Mutating a nanobody against an SCP2 domain-containing protein

The target was an SCP2 domain-containing protein from Candidatus Lokiarchaeota archaeon.

Target sequence: MGILDEIKSKLDVYKKASLENEGLKEEFEDMAMLDMDFLGQIILSDANAKLWLKFKEGKIDYGEGEINNPTLTFTTNLATFKGIIFGEVEISSAHEAGDVAFDGEPEILMDFQAITSVINEFLLN

Starting nanobody, numbered sequentially rather than by an antibody scheme: DVQLQASGGGSVQAGGSLRLSCVASQNILLFSIMGWYRQVPGSQRERVALIKLRNTKPAGSVEGRFTISRDNAKNSIYLQMNNLKPEDSAVYYCRALDSRSYWGQGTQVTVSS

Predicted starting complex, target first:
Amino acid sequence: MGILDEIKSKLDVYKKASLENEGLKEEFEDMAMLDMDFLGQIILSDANAKLWLKFKEGKIDYGEGEINNPTLTFTTNLATFKGIIFGEVEISSAHEAGDVAFDGEPEILMDFQAITSVINEFLLN
Amino acid sequence: DVQLQASGGGSVQAGGSLRLSCVASQNILLFSIMGWYRQVPGSQRERVALIKLRNTKPAGSVEGRFTISRDNAKNSIYLQMNNLKPEDSAVYYCRALDSRSYWGQGTQVTVSS
Repeated sequence: MGILDEIKSKLDVYKKASLENEGLKEEFEDMAMLDMDFLGQIILSDANAKLWLKFKEGKIDYGEGEINNPTLTFTTNLATFKGIIFGEVEISSAHEAGDVAFDGEPEILMDFQAITSVINEFLLN
Repeated sequence: DVQLQASGGGSVQAGGSLRLSCVASQNILLFSIMGWYRQVPGSQRERVALIKLRNTKPAGSVEGRFTISRDNAKNSIYLQMNNLKPEDSAVYYCRALDSRSYWGQGTQVTVSS
């Protein structure tokens, strides 16, 4: 299974957990009320591939391709993005190393990191 | 090396009030959110209230009886707990969240009838 497939598999788990787990749903509803929504475009240069990832109304969704009016854009490679999504790579460290570029308001990046951290911590149970 | 120190727990009769405090070892505006959770032995931790630190919106409250707030100058968040009931008895934890979670030591709240 390639790295892109691992990323998609993880995003499927994110989406499913956000829809089906009662404890996570309650936390995500509060985060939605706190205006933590994002619409992320992920550009994976080494795979010539694009993904999108969305948090809205307390739910995670994702897909392939471009999305209109992203609030956050990552330009990175497969290994770095896998590390970010699995909670193994800090975005600030990857940015300093030149492994990721991002566009968007800093608050939205912080919200992305908080939301993915909560999911990853939940899934480790 | 972030540290969170929760305090303000204690024993109170039903109908009473308590105010919990959580002091962070760093500027709380460096976190995305902070919040309060509680746990009774043998149960999973339960979310109580969250606050987004970069804007002014709080969220979460137990039946409208609990209010989360913050004081940025003191690197602190608070939980005002009113009209306490025996079922509110638990260890209360504060949490800060950026790219990872940080948990404080718990503070015991005991509500007697």

Every structure and binding effect described here was predicted by computation, not measured.

The first step was R95V, in the binder's CDR3, and predicted affinity fell sharply. R95 had formed salt bridges with the target's E27 and E121, whereas the valine variant had no reliable binding pose. A short, uncharged side chain presumably could not link the two glutamates. The starting design remained the baseline.

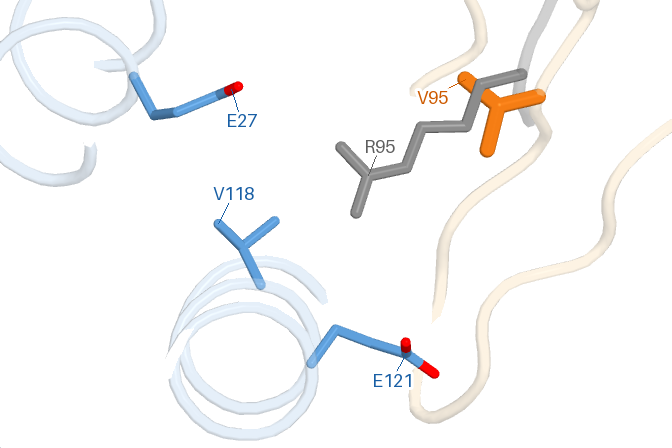
R95V beside target E27, V118 and E121, with the old side chain gray, the new one orange and target residues blue. Only one of the repeated predictions is pictured each time, with dashes for its possible hydrogen bonds; the description keeps to bonds found in a majority of the models.

With R95F, predicted affinity fell far below the baseline. Phenylalanine supplied bulk but no charge for target E27 and E121, and again the binder could not be placed with confidence. Size alone seemed no substitute for salt bridges.

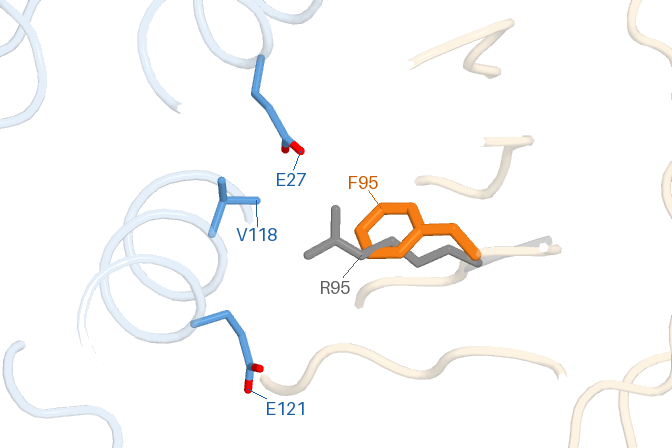
R95F with target E27, V118 and E121.

R54K, in CDR2, left predicted affinity about level and was not kept. Arginine had rested against target M110, and lysine lay against both M110 and E107. Either long, positive side chain appeared to serve.

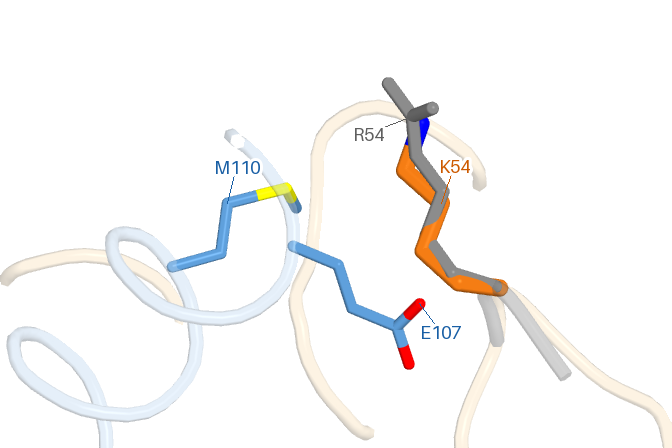
R54K near target E107 and M110.

Next came L50A in CDR2, and predicted affinity fell. Leucine had packed against target D30, while alanine only grazed target L34, and binder S32 lost its hydrogen bond to target D111. Shortening the side chain probably removed support from this part of the interface, so leucine stayed.

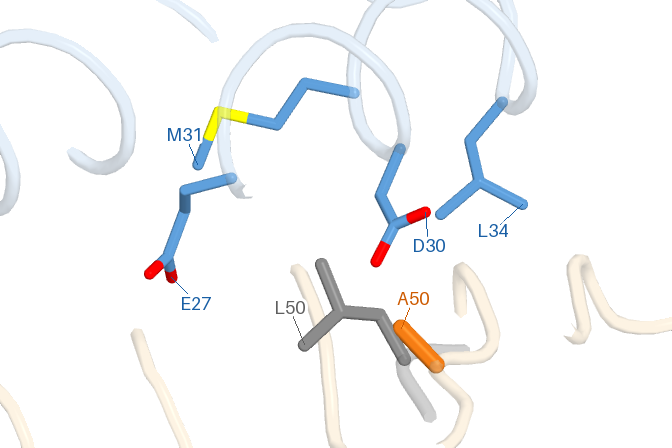
L50A among target E27, D30, M31 and L34.

K57N, also in CDR2, made little difference to predicted affinity and was set aside. Lysine's salt bridge to target D35 disappeared, and asparagine found no lasting partner. That bridge apparently contributed little, perhaps because water competes well for surface charges.

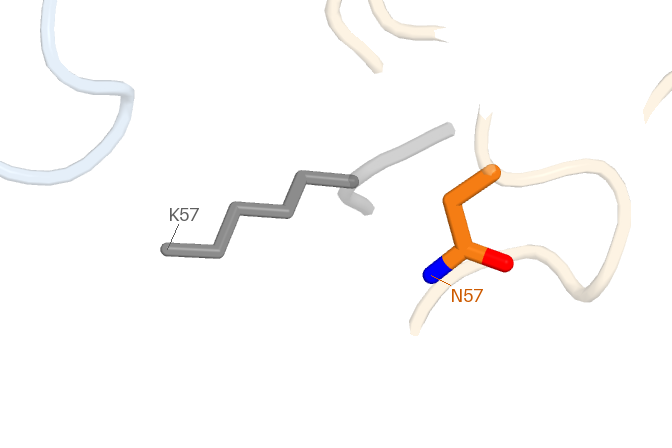
K57N, with the old binder overlaid on the new pose.

The following step paired K52I in CDR2 with R100A in CDR3, and predicted affinity fell steeply. K52 had packed against target L34 and M36, hydrogen-bonded to the D35 backbone and formed salt bridges with E107 and D111. Binder R100 had only brushed target S117 and E121. The double mutant had no dependable pose and was dropped. K52 had more to lose, but this step could not separate the two mutations.

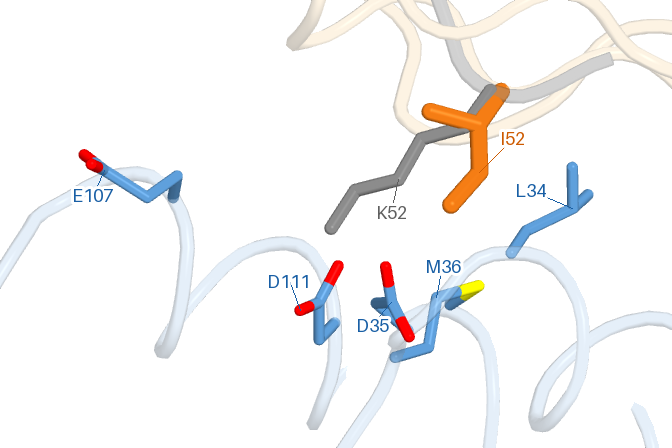
K52I with target L34, D35, M36, E107 and D111.

After N55G in CDR2, predicted affinity held roughly steady. Asparagine had skimmed target L34, D35 and E107, and glycine skimmed only E107. Such light contacts seemed dispensable, and the baseline was unchanged.

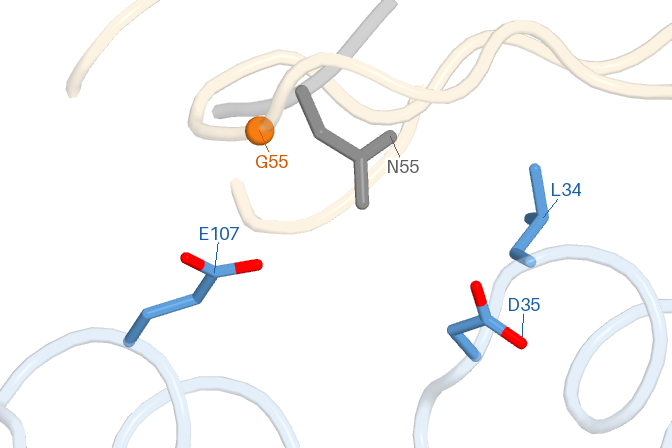
N55G near target L34, D35 and E107.

S32G, in CDR1, made predicted affinity fall and was discarded. Serine had sat against target M110 and hydrogen-bonded to D111, and with glycine the pose became uncertain. Losing the hydroxyl may have been responsible, although glycine can also loosen a loop.

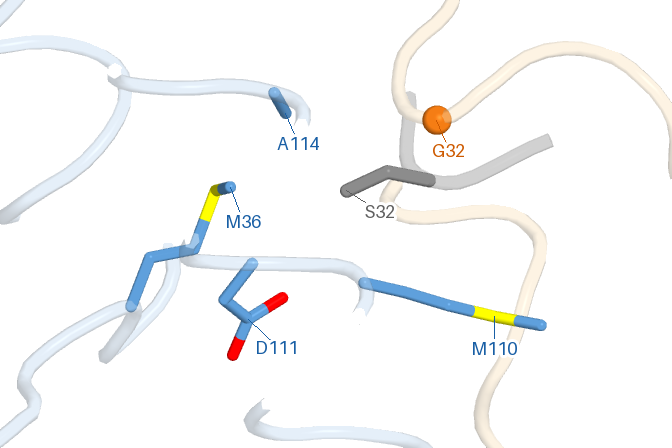
S32G with target M36, M110, D111 and A114.

For L30G, also in CDR1, predicted affinity hardly moved. Both residues made only glancing contact with target M110, suggesting that the leucine did little at the interface. The starting design was still the baseline.

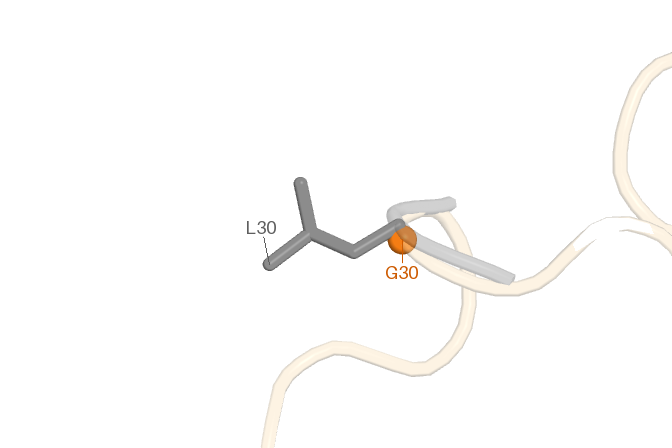
L30G in close-up.

L97I changed CDR3, and predicted affinity rose. Like leucine, isoleucine packed against target A114 and V118, a nonpolar patch on a helix. Binder W103 gained a hydrogen bond to target E121, while binder S101 lost its backbone bond to that glutamate and binder S32 its bond to target D111. These mixed changes did not clearly explain the gain, though branching nearer the backbone may have fitted the patch better. L97I entered the baseline.

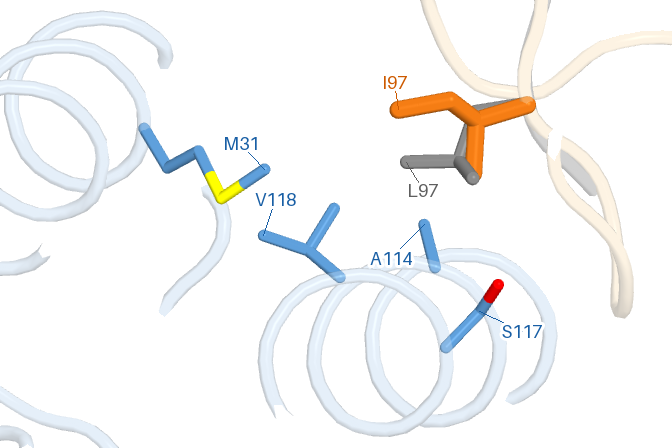
L97I with target M31, A114, S117 and V118.

With D98N, next door in CDR3, predicted affinity rose above the new baseline. Aspartate had been only loosely touching target Q113, A114 and S117, whereas asparagine made a backbone-to-backbone hydrogen bond with A114, as aspartate had in the starting design. Binder S32 recovered its bond to target D111, and binder I33 packed against target M31. Removing a negative charge near so acidic a surface may have let the loop settle. D98N was carried forward.

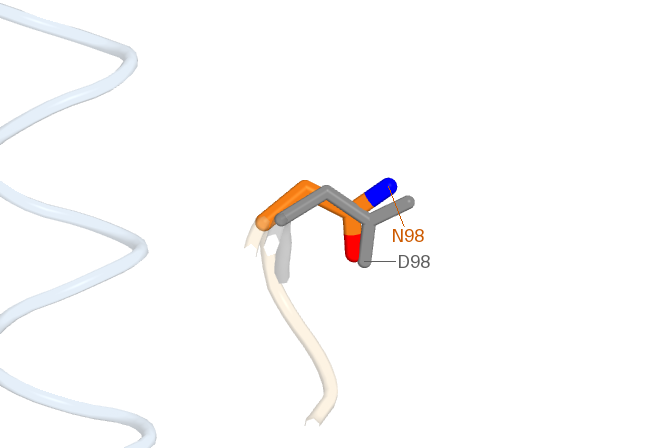
D98N in close-up.

R95T returned to an earlier CDR3 position, and predicted affinity fell heavily. Threonine kept no consistent contact with the target, so the salt bridges to its E27 and E121 went unreplaced. A small polar residue had now fared like the nonpolar ones, pointing to a need for arginine's reach and charge.

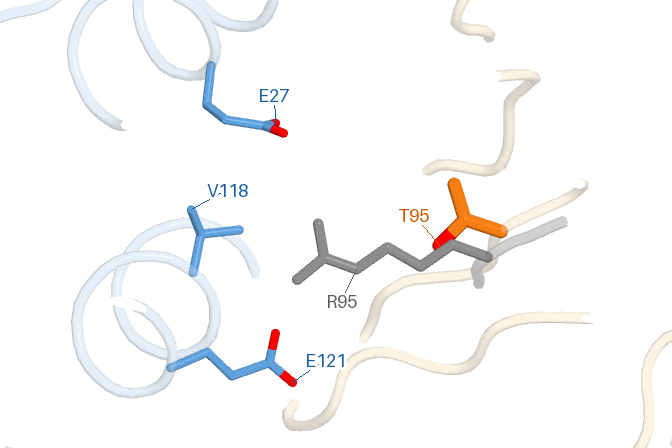
R95T with target E27, V118 and E121.

K52P, in CDR2, brought a large fall in predicted affinity and was rejected. No trustworthy pose remained. Proline could offer none of lysine's polar bonds to target D35, E107 and D111, and its ring may also have distorted the binder's backbone.

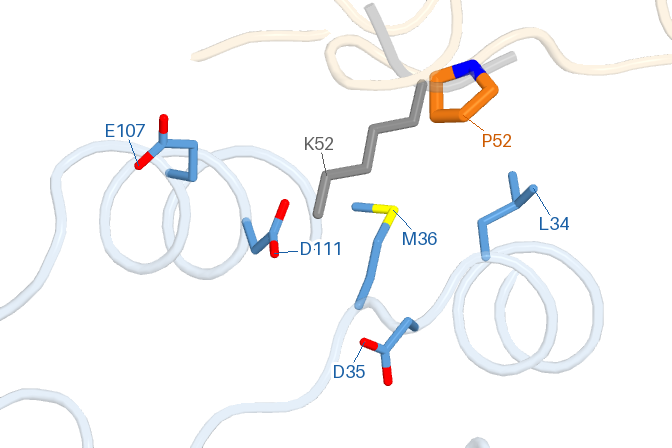
K52P with target L34, D35, M36, E107 and D111.

When K52W was tried, predicted affinity fell far below the baseline, and lysine was retained. Tryptophan might in principle have packed against target L34 and M36, but no convincing pose emerged. Its double ring was perhaps too large to fit there while also presenting a hydrogen-bond donor to target D111.

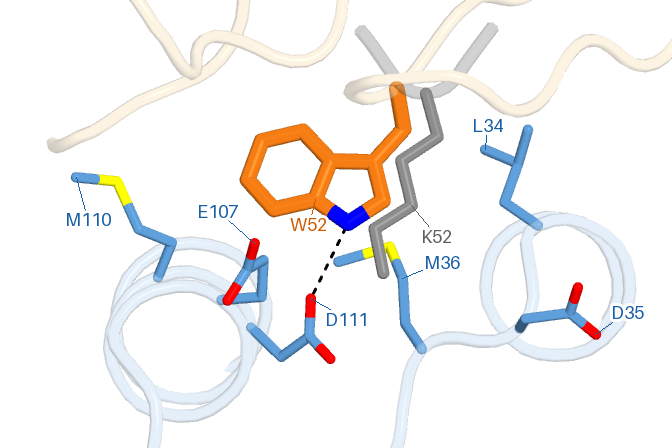
K52W among target L34, D35, M36, E107, M110 and D111.

S101R, in CDR3, caused predicted affinity to fall sharply and was not adopted. Serine had hydrogen-bonded to target E121 through both backbone and side chain. Arginine formed a salt bridge with E121 and packed against it and V118, while binder I33 and L50 gained contact with target L34. However, binder R95 lost its bridge to target E121, and the framework residue Y37 lost its hydrogen bond to target E27. The new arginine seemed to compete with R95, showing how an attractive contact can disrupt a more valuable one.

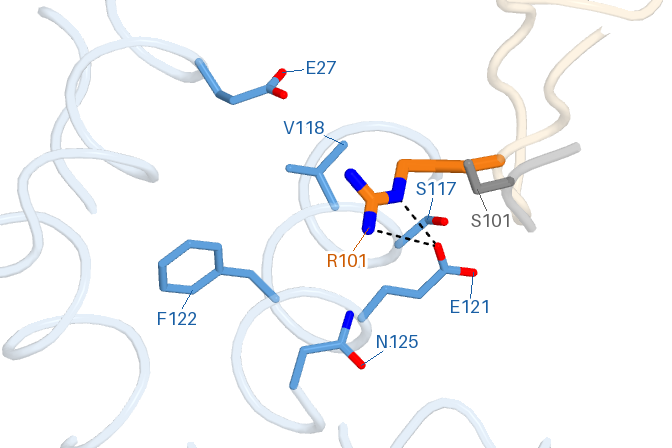
S101R with target E27, S117, V118, E121, F122 and N125.

The next mutation was S32M in CDR1, and the fall in predicted affinity was large. Methionine packed against target E107, M110 and A114 but gave up serine's hydrogen bond to D111. New contacts from binder K57 to target L34 and from the binder's N98 backbone to target S117 did not compensate. Together with the glycine result, this suggested that a small hydrogen-bonding residue suited the site, and serine stayed.

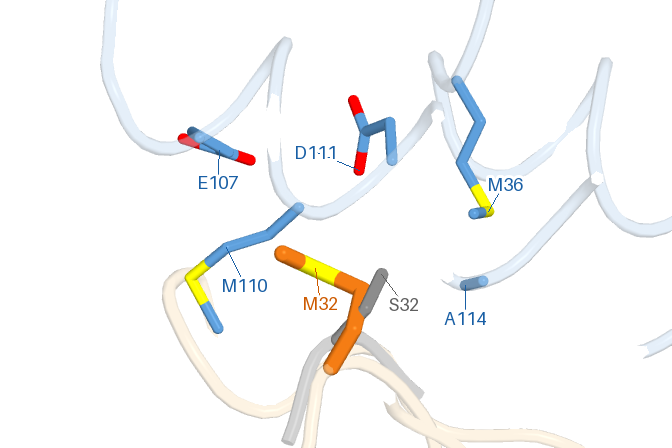
S32M with target M36, E107, M110, D111 and A114.

I51T, in CDR2, left predicted affinity essentially unchanged and was not kept. Both residues made only marginal contact with target L34, so the added polarity probably had little to act on.

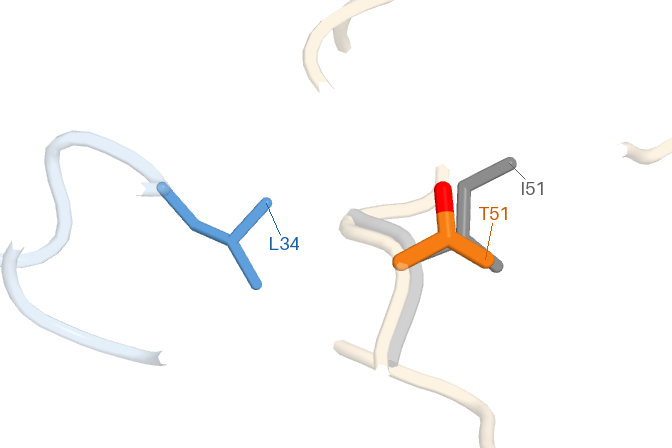
I51T near target L34.

L30Y in CDR1 and L50H in CDR2 came together, and predicted affinity rose. Tyrosine, like the leucine before it, merely grazed target M110. At binder position 50, leucine's packing against target D30 and M31 gave way to histidine that both packed against and hydrogen-bonded to E27 and D30. Binder K52 lost its bond to the target's D35 backbone. A polar ring facing two carboxylates offered a plausible explanation, but neither mutation was tested alone. Both joined the baseline.

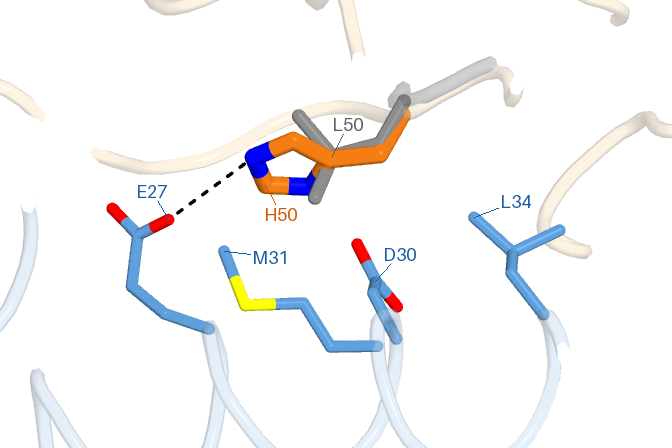
L50H with target E27, D30, M31 and L34.

K52H changed CDR2 again, and predicted affinity rose. Histidine kept lysine's packing against target L34 and M36, and replaced the salt bridges to E107 and D111 with a hydrogen bond to D111. Binder K57 gained packing against target L34 and D35, and binder A59 against target D30, while the framework residue R47 lost a salt bridge to target E26. In this background the position apparently did not need salt bridges. Unlike isoleucine, proline or tryptophan, histidine combined modest size with a donor that could reach target D111. The mutation was kept.

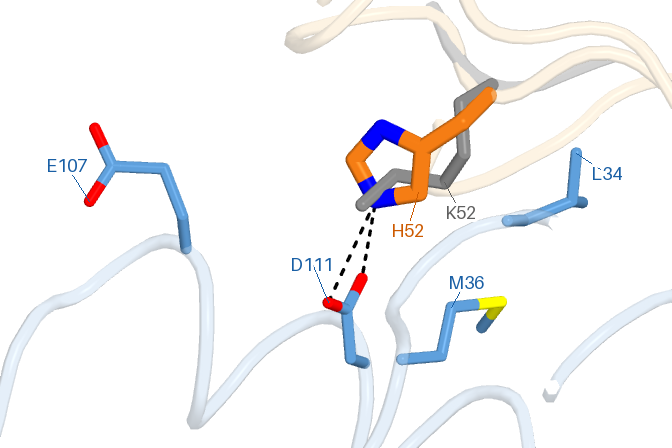
K52H with target L34, M36, E107 and D111.

The best design overall therefore carried L30Y/L50H/K52H/L97I/D98N. Its predicted affinity was far above that of the starting nanobody, and its interface was modelled with confidence.

Final sequence: DVQLQASGGGSVQAGGSLRLSCVASQNILYFSIMGWYRQVPGSQRERVAHIHLRNTKPAGSVEGRFTISRDNAKNSIYLQMNNLKPEDSAVYYCRAINSRSYWGQGTQVTVSS

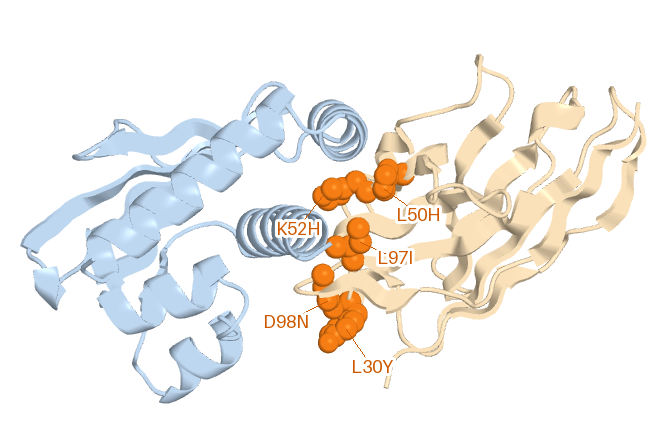
The final complex, with the target pale blue, the binder pale orange and side chains that differ from the start as orange spheres.

For this target, the predictions favored a binder that met its acidic residues with well-placed polar groups while covering the nonpolar patches between them. Binder R95 supplied a long, positive link between target E27 and E121. Target D111 was best served by a small serine at binder position 32 and a histidine at 52, which also packed against target L34 and M36. Histidine at binder position 50 engaged target E27 and D30, alongside the unmutated framework residues Y37 and R47. In CDR3, the predictions favored isoleucine at 97 against target A114 and V118, neutral asparagine at 98, and serine at 101 beside target E121.

Binder positions 30, 51, 54, 55 and 57 tolerated the changes tried. The predictions argued against uncharged replacements for R95, proline or bulky nonpolar residues at 52, removing the hydroxyl at 32, shrinking 50 to alanine, and adding an arginine at 101 that could compete for target E121.